# Shaping an antibody Fv against a TusA family sulfurtransferase

A binder at this site had to cover exposed hydrophobic side chains while accommodating the charges and backbone polar groups around them. The target, a sulfurtransferase TusA family protein from Thiohalophilus sp., presented a loop bearing phenylalanine, cysteine and proline, beside helices that mixed methionine, isoleucine and tryptophan with acidic residues and lysines. Burying greasy surface is generally favorable, but stripping water from a polar group is costly unless a new partner replaces it.

Target sequence: MSDTNKVIDARDTFCPGPLMELITHMKQAEVGETLELLSTDEGSGNDVPEWVNKVGHELVSSEKIDGVWHIFIRKMK

Starting Fv: VH: EVQLQQSGPELVKPGASVKISCKASGYVFKNSVLNWVKQSPEKSLEWIGEMLPLFEFATYNQNFKAKATLTVDQSSSTAYMQLKSLTSEDSAVYYCARWSSLKYDGRPIQEVVWGTGTTVTVSS VL: DIQMTQSPASLSASVGATVTITCRTSENIGNRLAWYQQRQGKSPQLLVYAASYLADGVPSRFSGSGSGTQYSLKINSLQSEDVARYYCQHLVLFSSTFGGGTQLEIK

This is the structural model for those sequences.
Amino acid sequence: MSDTNKVIDARDTFCPGPLMELITHMKQAEVGETLELLSTDEGSGNDVPEWVNKVGHELVSSEKIDGVWHIFIRKMK
Amino acid sequence: EVQLQQSGPELVKPGASVKISCKASGYVFKNSVLNWVKQSPEKSLEWIGEMLPLFEFATYNQNFKAKATLTVDQSSSTAYMQLKSLTSEDSAVYYCARWSSLKYDGRPIQEVVWGTGTTVTVSS
Amino acid sequence: DIQMTQSPASLSASVGATVTITCRTSENIGNRLAWYQQRQGKSPQLLVYAASYLADGVPSRFSGSGSGTQYSLKINSLQSEDVARYYCQHLVLFSSTFGGGTQLEIK
Repeated sequence: MSDTNKVIDARDTFCPGPLMELITHMKQAEVGETLELLSTDEGSGNDVPEWVNKVGHELVSSEKIDGVWHIFIRKMK
Repeated sequence: EVQLQQSGPELVKPGASVKISCKASGYVFKNSVLNWVKQSPEKSLEWIGEMLPLFEFATYNQNFKAKATLTVDQSSSTAYMQLKSLTSEDSAVYYCARWSSLKYDGRPIQEVVWGTGTTVTVSS
Repeated sequence: DIQMTQSPASLSASVGATVTITCRTSENIGNRLAWYQQRQGKSPQLLVYAASYLADGVPSRFSGSGSGTQYSLKINSLQSEDVARYYCQHLVLFSSTFGGGTQLEIK
């Protein structure tokens, strides 16, 4: 099954906005699907990985490039 | 308009439990975080925990893990906090507060709306 | 755990004065700080979010500033209706901490 990179653009929102957007889209995604979150909130670099680990999804990668967090998450369940 | 109506005051004996309700009106729970806060008689504020109602996911302050349980009923847009094994130190005003983020005219904003408060008095 | 030291604990000033309340944090919190006003017998109300953004409906005489480990709430042209208790909060997911509060009175 191929991965699908849906982009969730949560730039220009503050916490808790970026995580709430991720959670909403994750609920609708298929198992095995990869989602990319874009966030300009500094806290996303910590909050998103922490949530992903707590609920049992896969953190594929997390990078901050030119002030924007690019976080890839794979739905595992 | 978002309003958080909390249940009325409680006068209880030591060792009892209470369940405080926080009903959201005019708005659904999604895309928000519900915080629970204790305000002591000395007016200090302590964060008890948070509920992400869409996933029924709760996180607790370590100091309250043995004291508080957070739940939601999504069909009635109501969040609950149960406090157990009450002592006089639990006498306080308890608040729920809704934390959310949105955009307005292209710029980010945050909202925090506090509930009406629930006074709990634990008598000897 | 982040410690939040709010000062002063109490403050008395005349109508028309400018007052400043300070919140110092034990580490850099990246402007993830809110200010609240709580009038006697009422629930707290948000004044400032993200350290410096004024919440909707809050009079422009209120302003927030600061960065890193030091943050301030400033009230210009103090009004009698500003008598209240003020709190700062490190507003984040998964944990949170409040400052000890500042009681503002009119002298």

All structures and outcomes here were computed, with each ranking decided by how a predicted interface was rated and none by experiment. Binder residues are marked HC (heavy chain) or LC (light chain), and unmarked residues belong to the target. Numbering is sequential along each chain and follows no antibody scheme. Each mutant was made from the incumbent, the best design at that point, and compared with it.

## 1. HC L52D

The CDR-H2 change HC L52D ranked far lower than the starting design and was dropped. The leucine had rested against target M20, whereas the mutant could not be placed reliably on the target. With no new contacts to inspect, one plausible inference was that a carboxylate paid heavily for losing water beside a nonpolar methionine.

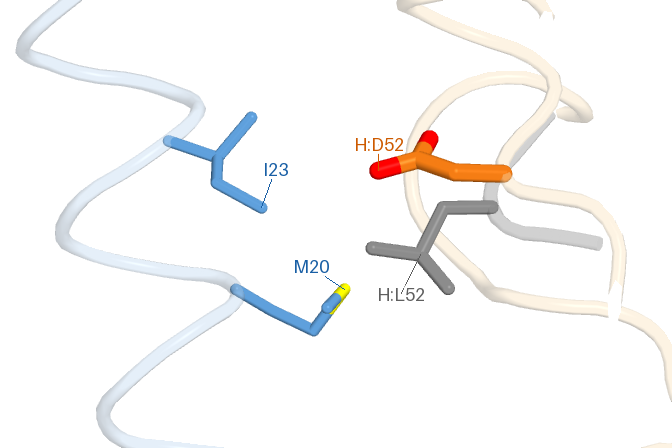
HC L52D is laid onto the earlier design's pose near target M20 and I23, with the old side chain gray, the new one orange and target residues blue. The close-ups each come from a single predicted structure, whose polar contacts are dashed; some don't hold up in repeat predictions, and the text doesn't count them.

## 2. HC W99L

With HC W99L in CDR-H3, the design ranked higher and became the incumbent. Tryptophan had contacted C15 and P16 in the target loop; leucine kept only P16, and HC P108 lost its contact with T13. These losses did not explain the improvement, although a smaller aliphatic group may have fitted more easily against the proline ring.

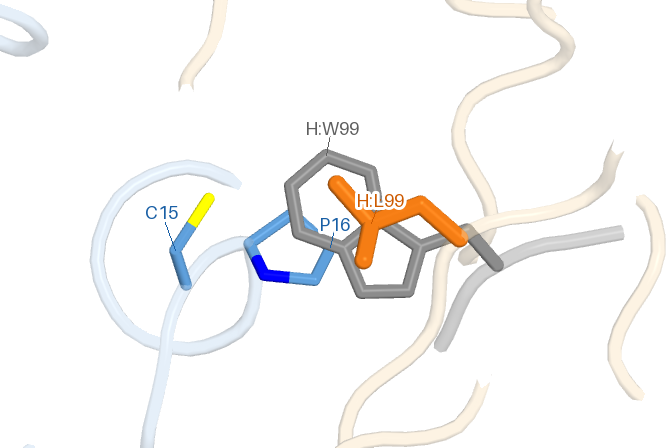
HC W99L is shown with target C15 and P16.

## 3. HC S100A

HC S100A, at the next CDR-H3 position, left the ranking about level and was not kept. Serine and alanine both only grazed target C15 and P16, suggesting that the hydroxyl contributed little there.

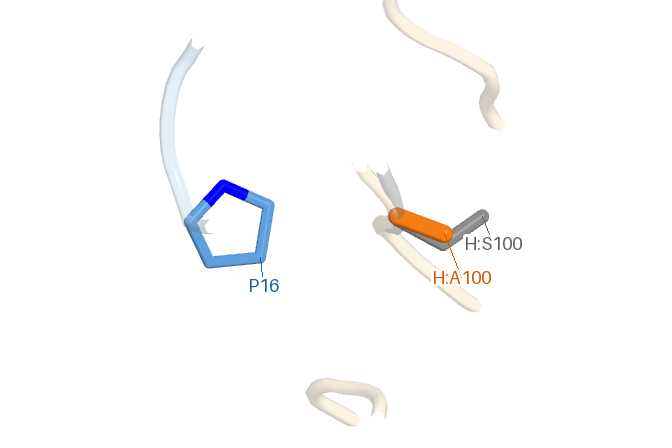
HC S100A is shown beside target P16.

## 4. HC F57W

Enlarging a CDR-H2 aromatic through HC F57W made no appreciable difference to the ranking, so the incumbent stayed. Phenylalanine had leaned on target K54, and tryptophan extended across W51 and V55 as well. Covering more of this helix evidently brought no advantage in itself.

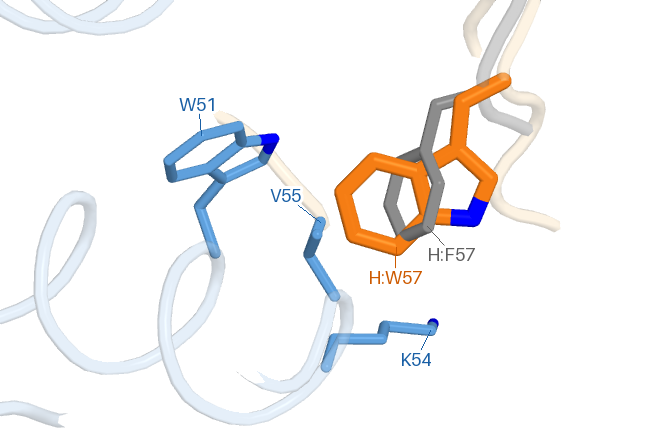
HC F57W appears with target W51, K54 and V55.

## 5. LC R32T and LC F94V

The mutant combining LC R32T in CDR-L1 with LC F94V in CDR-L3 ranked about even with the incumbent and was set aside. Arginine had touched target G43, while threonine met E42. Phenylalanine had spanned L19, D47, E50 and W51, of which the shorter valine reached only E50.

CDR-H2 contacts shifted too. HC F55 gained M20 and K27 but lost V55, and HC F57 gained W51. HC L54 lost both its I23 contact and its backbone hydrogen bond to K27. Gains may have offset losses, so the tie did not establish that either change was harmless alone.

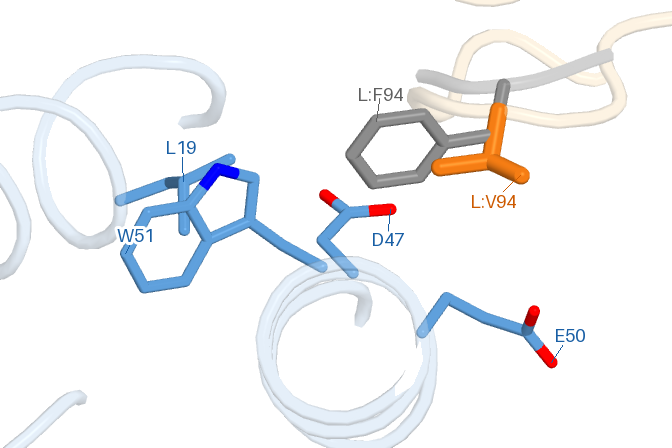
LC F94V is shown among target L19, D47, E50 and W51.

## 6. HC S100L and LC F94H

Pairing HC S100L with LC F94H sent the design far lower in the ranking, and both were discarded. The serine had sat at the fringe of target C15 and P16, and the phenylalanine had covered L19, D47, E50 and W51. No trustworthy arrangement emerged for the mutant complex. Leucine might have crowded the loop, or the more polar histidine might have suited the helical patch poorly, but the effects could not be separated.

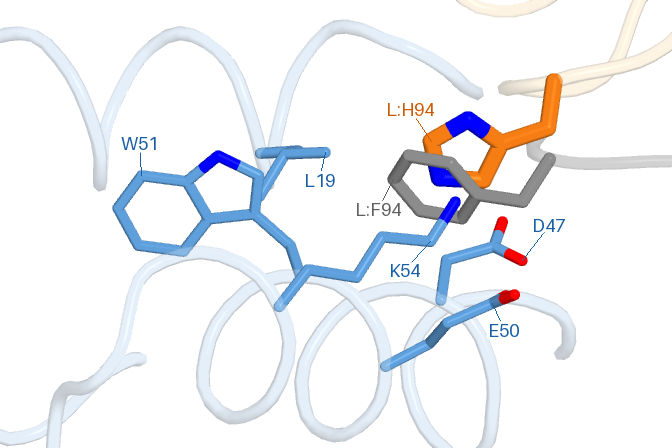
LC F94H is drawn with target L19, D47, E50, W51 and K54.

## 7. HC S101K

HC S101K, in CDR-H3, ranked far lower, leaving the incumbent in place. Serine had formed a hydrogen bond to the backbone of target F14, and the lysine mutant's position on the target was too uncertain to interpret. A long, charged side chain probably could not reproduce a bond made by a short hydroxyl close to the main chain.

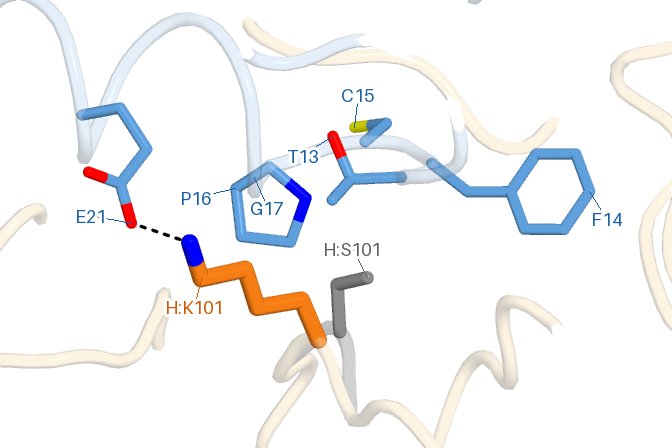
HC S101K is shown with target T13 through G17 and E21.

## 8. HC S101I

Isoleucine at the same position, HC S101I, ranked lower and was not adopted. The hydrogen bond to the target backbone gave way to nonpolar contact with F14, C15 and P16. HC P108 exchanged D12 and F14 for T13, and LC R32 formed a salt bridge with D47. The added contacts apparently did not make up for losing a small, well-placed hydrogen-bonding group.

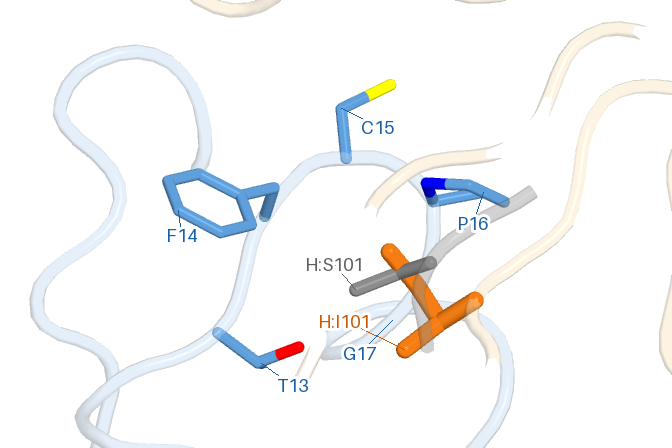
HC S101I appears alongside target T13 through G17.

## 9. HC F55D and HC I109V

Together, HC F55D in CDR-H2 and HC I109V in CDR-H3 ranked higher, and both were carried forward. Phenylalanine had lain against target I23 and V55. Aspartate kept I23 and formed a hydrogen bond with W51, whose indole NH is a natural donor for a carboxylate. At HC 109, either residue merely brushed F14. Elsewhere, HC L54 gained M20 and LC A50 lost F14.

The new hydrogen bond was an attractive explanation, since even a largely hydrophobic patch can offer a polar partner, but neither change was tested alone.

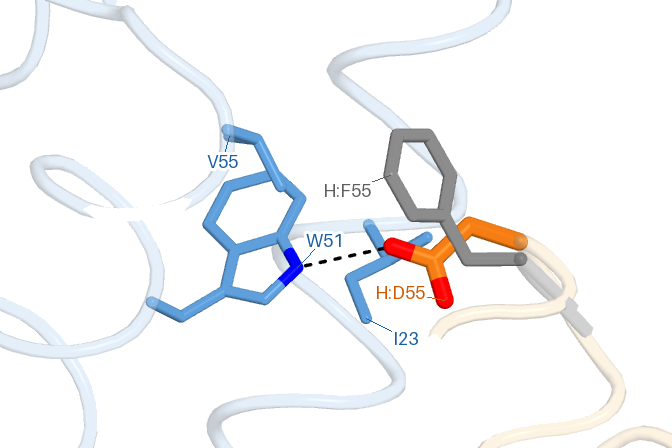
HC F55D is shown with target I23, W51 and V55.

## 10. LC R32T and LC Y49V

LC R32T combined with the framework change LC Y49V ranked far lower and was rejected. Arginine had only skimmed target G43 and N46, and threonine skimmed G43. Tyrosine had pressed against F14, whereas valine made no consistent target contact. The backbone of LC L93 gained a hydrogen bond to D47.

Removing an aromatic partner from F14 seemed the likelier cause, because LC R32T had been tolerated in mutant 5. That was a different background and pairing, however, so the attribution remained tentative.

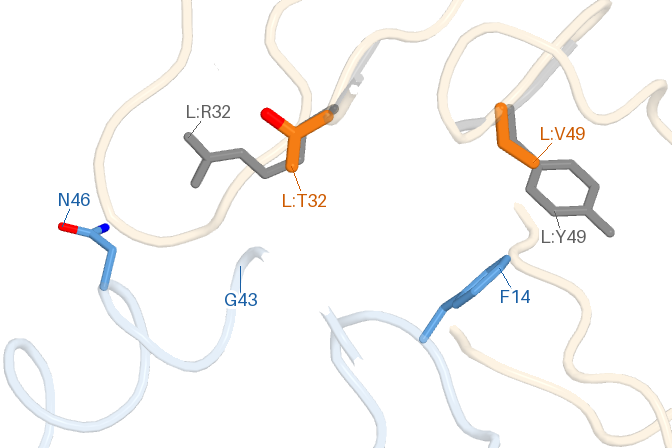
LC R32T and LC Y49V are drawn with target F14, G43 and N46.

## 11. HC L52I and HC F57L

The CDR-H2 pair HC L52I and HC F57L ranked higher and gave a new incumbent. Isoleucine preserved the contact that leucine had made with target M20. At HC 57, leucine held on to K54 but gave up the phenylalanine's contact with V55. Both positions stayed hydrophobic while changing shape; the contacts revealed neither why this helped nor which change mattered.

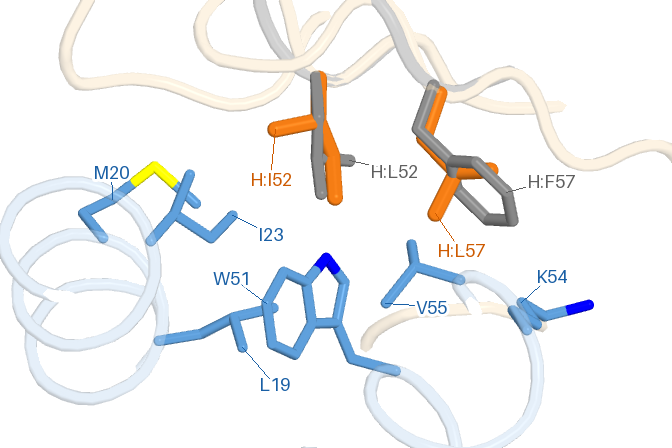
HC L52I and HC F57L are shown with target L19, M20, I23, W51, K54 and V55.

## 12. HC D55F and HC S101G

A lower ranking followed when the reversion HC D55F was joined to HC S101G, and neither was retained. Phenylalanine contacted target I23, W51 and V55 but could not keep the aspartate's hydrogen bond to W51. Glycine lost the serine's bond to the F14 backbone and lay only loosely along F14 through G17, while HC K103 picked up T13. Either missing hydrogen bond could have mattered, as could glycine's extra flexibility.

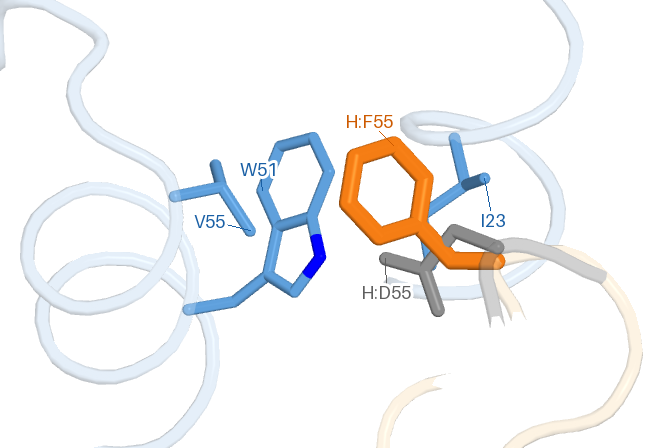
HC D55F appears with target I23, W51 and V55.

## 13. HC S100Y

The HC S100Y mutant ranked lower, and the incumbent stood. Where serine had scarcely reached target C15 and P16, tyrosine settled against C15. Around it, HC L99 lost P16, HC S101 lost its hydrogen bond to the F14 backbone, and HC P108 lost D12. The bulky ring seemed to make its own contact by displacing neighboring parts of CDR-H3.

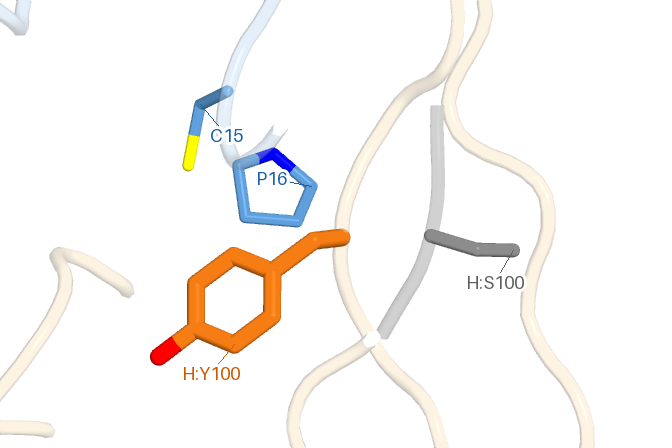
HC S100Y is shown near target C15 and P16, with the old binder laid onto the new pose.

## 14. HC D55Y and LC R32N

Introducing HC D55Y with LC R32N moved the design lower, so the pair was dropped. Tyrosine lay against target W51 and V55, giving up the aspartate's I23 contact and W51 hydrogen bond, and HC L54 lost M20. Asparagine replaced the arginine's simple contact at G43 with hydrogen bonds to D41 and the G43 backbone, while the LC L93 backbone bonded to D47.

These new polar contacts were not enough. The result was consistent with a preference for aspartate at HC 55, though it did not isolate one.

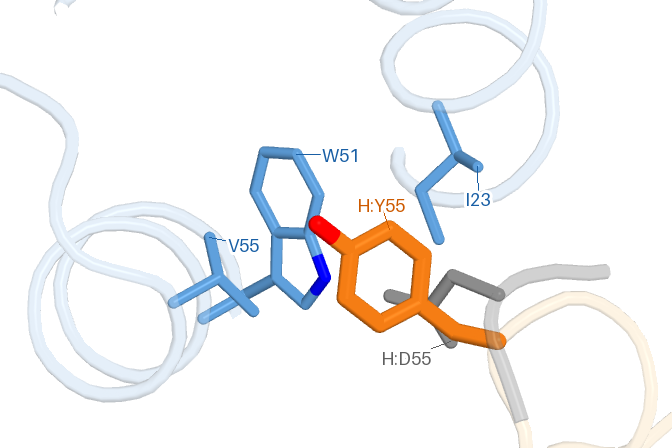
HC D55Y is drawn beside target I23, W51 and V55.

## 15. HC S100A

Tried again in the newer incumbent, HC S100A ranked essentially the same and was not carried forward. Alanine, like serine, made only glancing contact with target C15 and P16. Set beside the tyrosine and leucine mutants, this suggested that small size mattered more here than polarity.

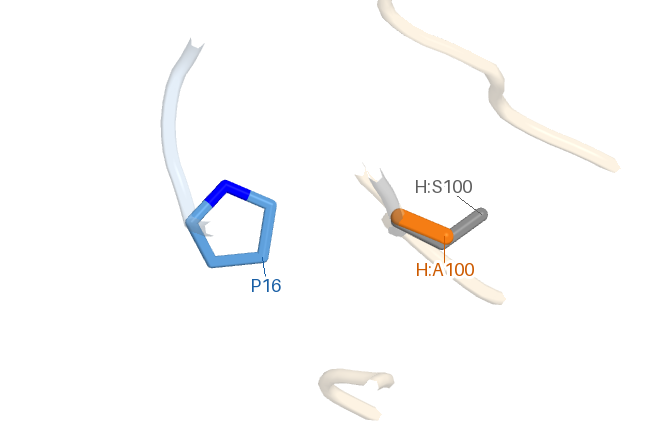
HC S100A appears next to target P16.

## 16. LC R32I

LC R32I roughly tied with the incumbent and did not replace it. Arginine had contacted target G43, and isoleucine reached both E42 and G43. LC L93 gained a backbone hydrogen bond to D47 while losing P16 and L19. Despite the acidic target residues nearby, a positive charge appeared unnecessary at this position.

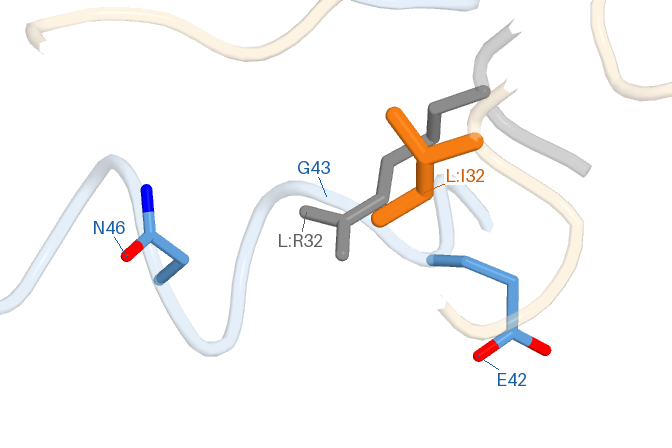
LC R32I is shown with target E42, G43 and N46.

## The final design

The best design overall was mutant 11, which carried HC L52I, HC F55D, HC F57L, HC W99L and HC I109V with an unchanged light chain. It ranked far higher than the start, and its interface was predicted with confidence.

Final Fv: VH: EVQLQQSGPELVKPGASVKISCKASGYVFKNSVLNWVKQSPEKSLEWIGEMIPLDELATYNQNFKAKATLTVDQSSSTAYMQLKSLTSEDSAVYYCARLSSLKYDGRPVQEVVWGTGTTVTVSS VL: DIQMTQSPASLSASVGATVTITCRTSENIGNRLAWYQQRQGKSPQLLVYAASYLADGVPSRFSGSGSGTQYSLKINSLQSEDVARYYCQHLVLFSSTFGGGTQLEIK

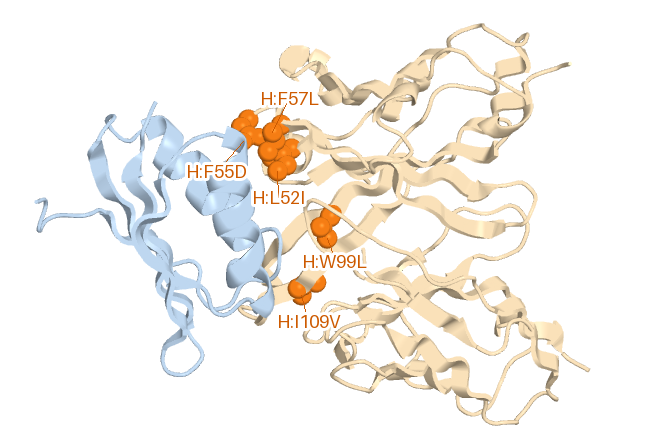
The whole final complex is shown with the target pale blue, the binder pale orange and the side chains that differ from the start as orange spheres.

## What this target wanted from a binder

At the target loop, the predictions favored a close fit with polar partners for the backbone. Serine at HC 101 bonded to the F14 backbone, and every mutant replacing it ranked lower. Leucine was preferred to tryptophan at HC 99 against P16, and HC 100 did best as serine or alanine. Target F14 was surrounded by LC Y49, LC Y53, HC P108 and HC Q110, the last also bonding to the C15 backbone. Of these, only LC Y49 was varied, in a paired change that argued for keeping its ring.

Along the helices, the predictions favored aliphatic residues at HC 52 against M20 and HC 57 against K54, with aspartate at HC 55 to accept a hydrogen bond from W51, although each final choice arrived in a pair. HC L54 covered M20 and I23 and bonded to K27 through its backbone. The hydrophobic LC L93 and LC F94 covered the surface around L19 and D47, while LC 32 appeared comparatively permissive.

The predictions argued against a carboxylate at HC 52, bulk at HC 100, loss of the HC 101 hydroxyl and, less certainly, removal of the tyrosine at LC 49. Larger side chains that merely added contact brought no benefit, and mutants that gave up the hydrogen bond to the F14 backbone or to W51 consistently ranked lower.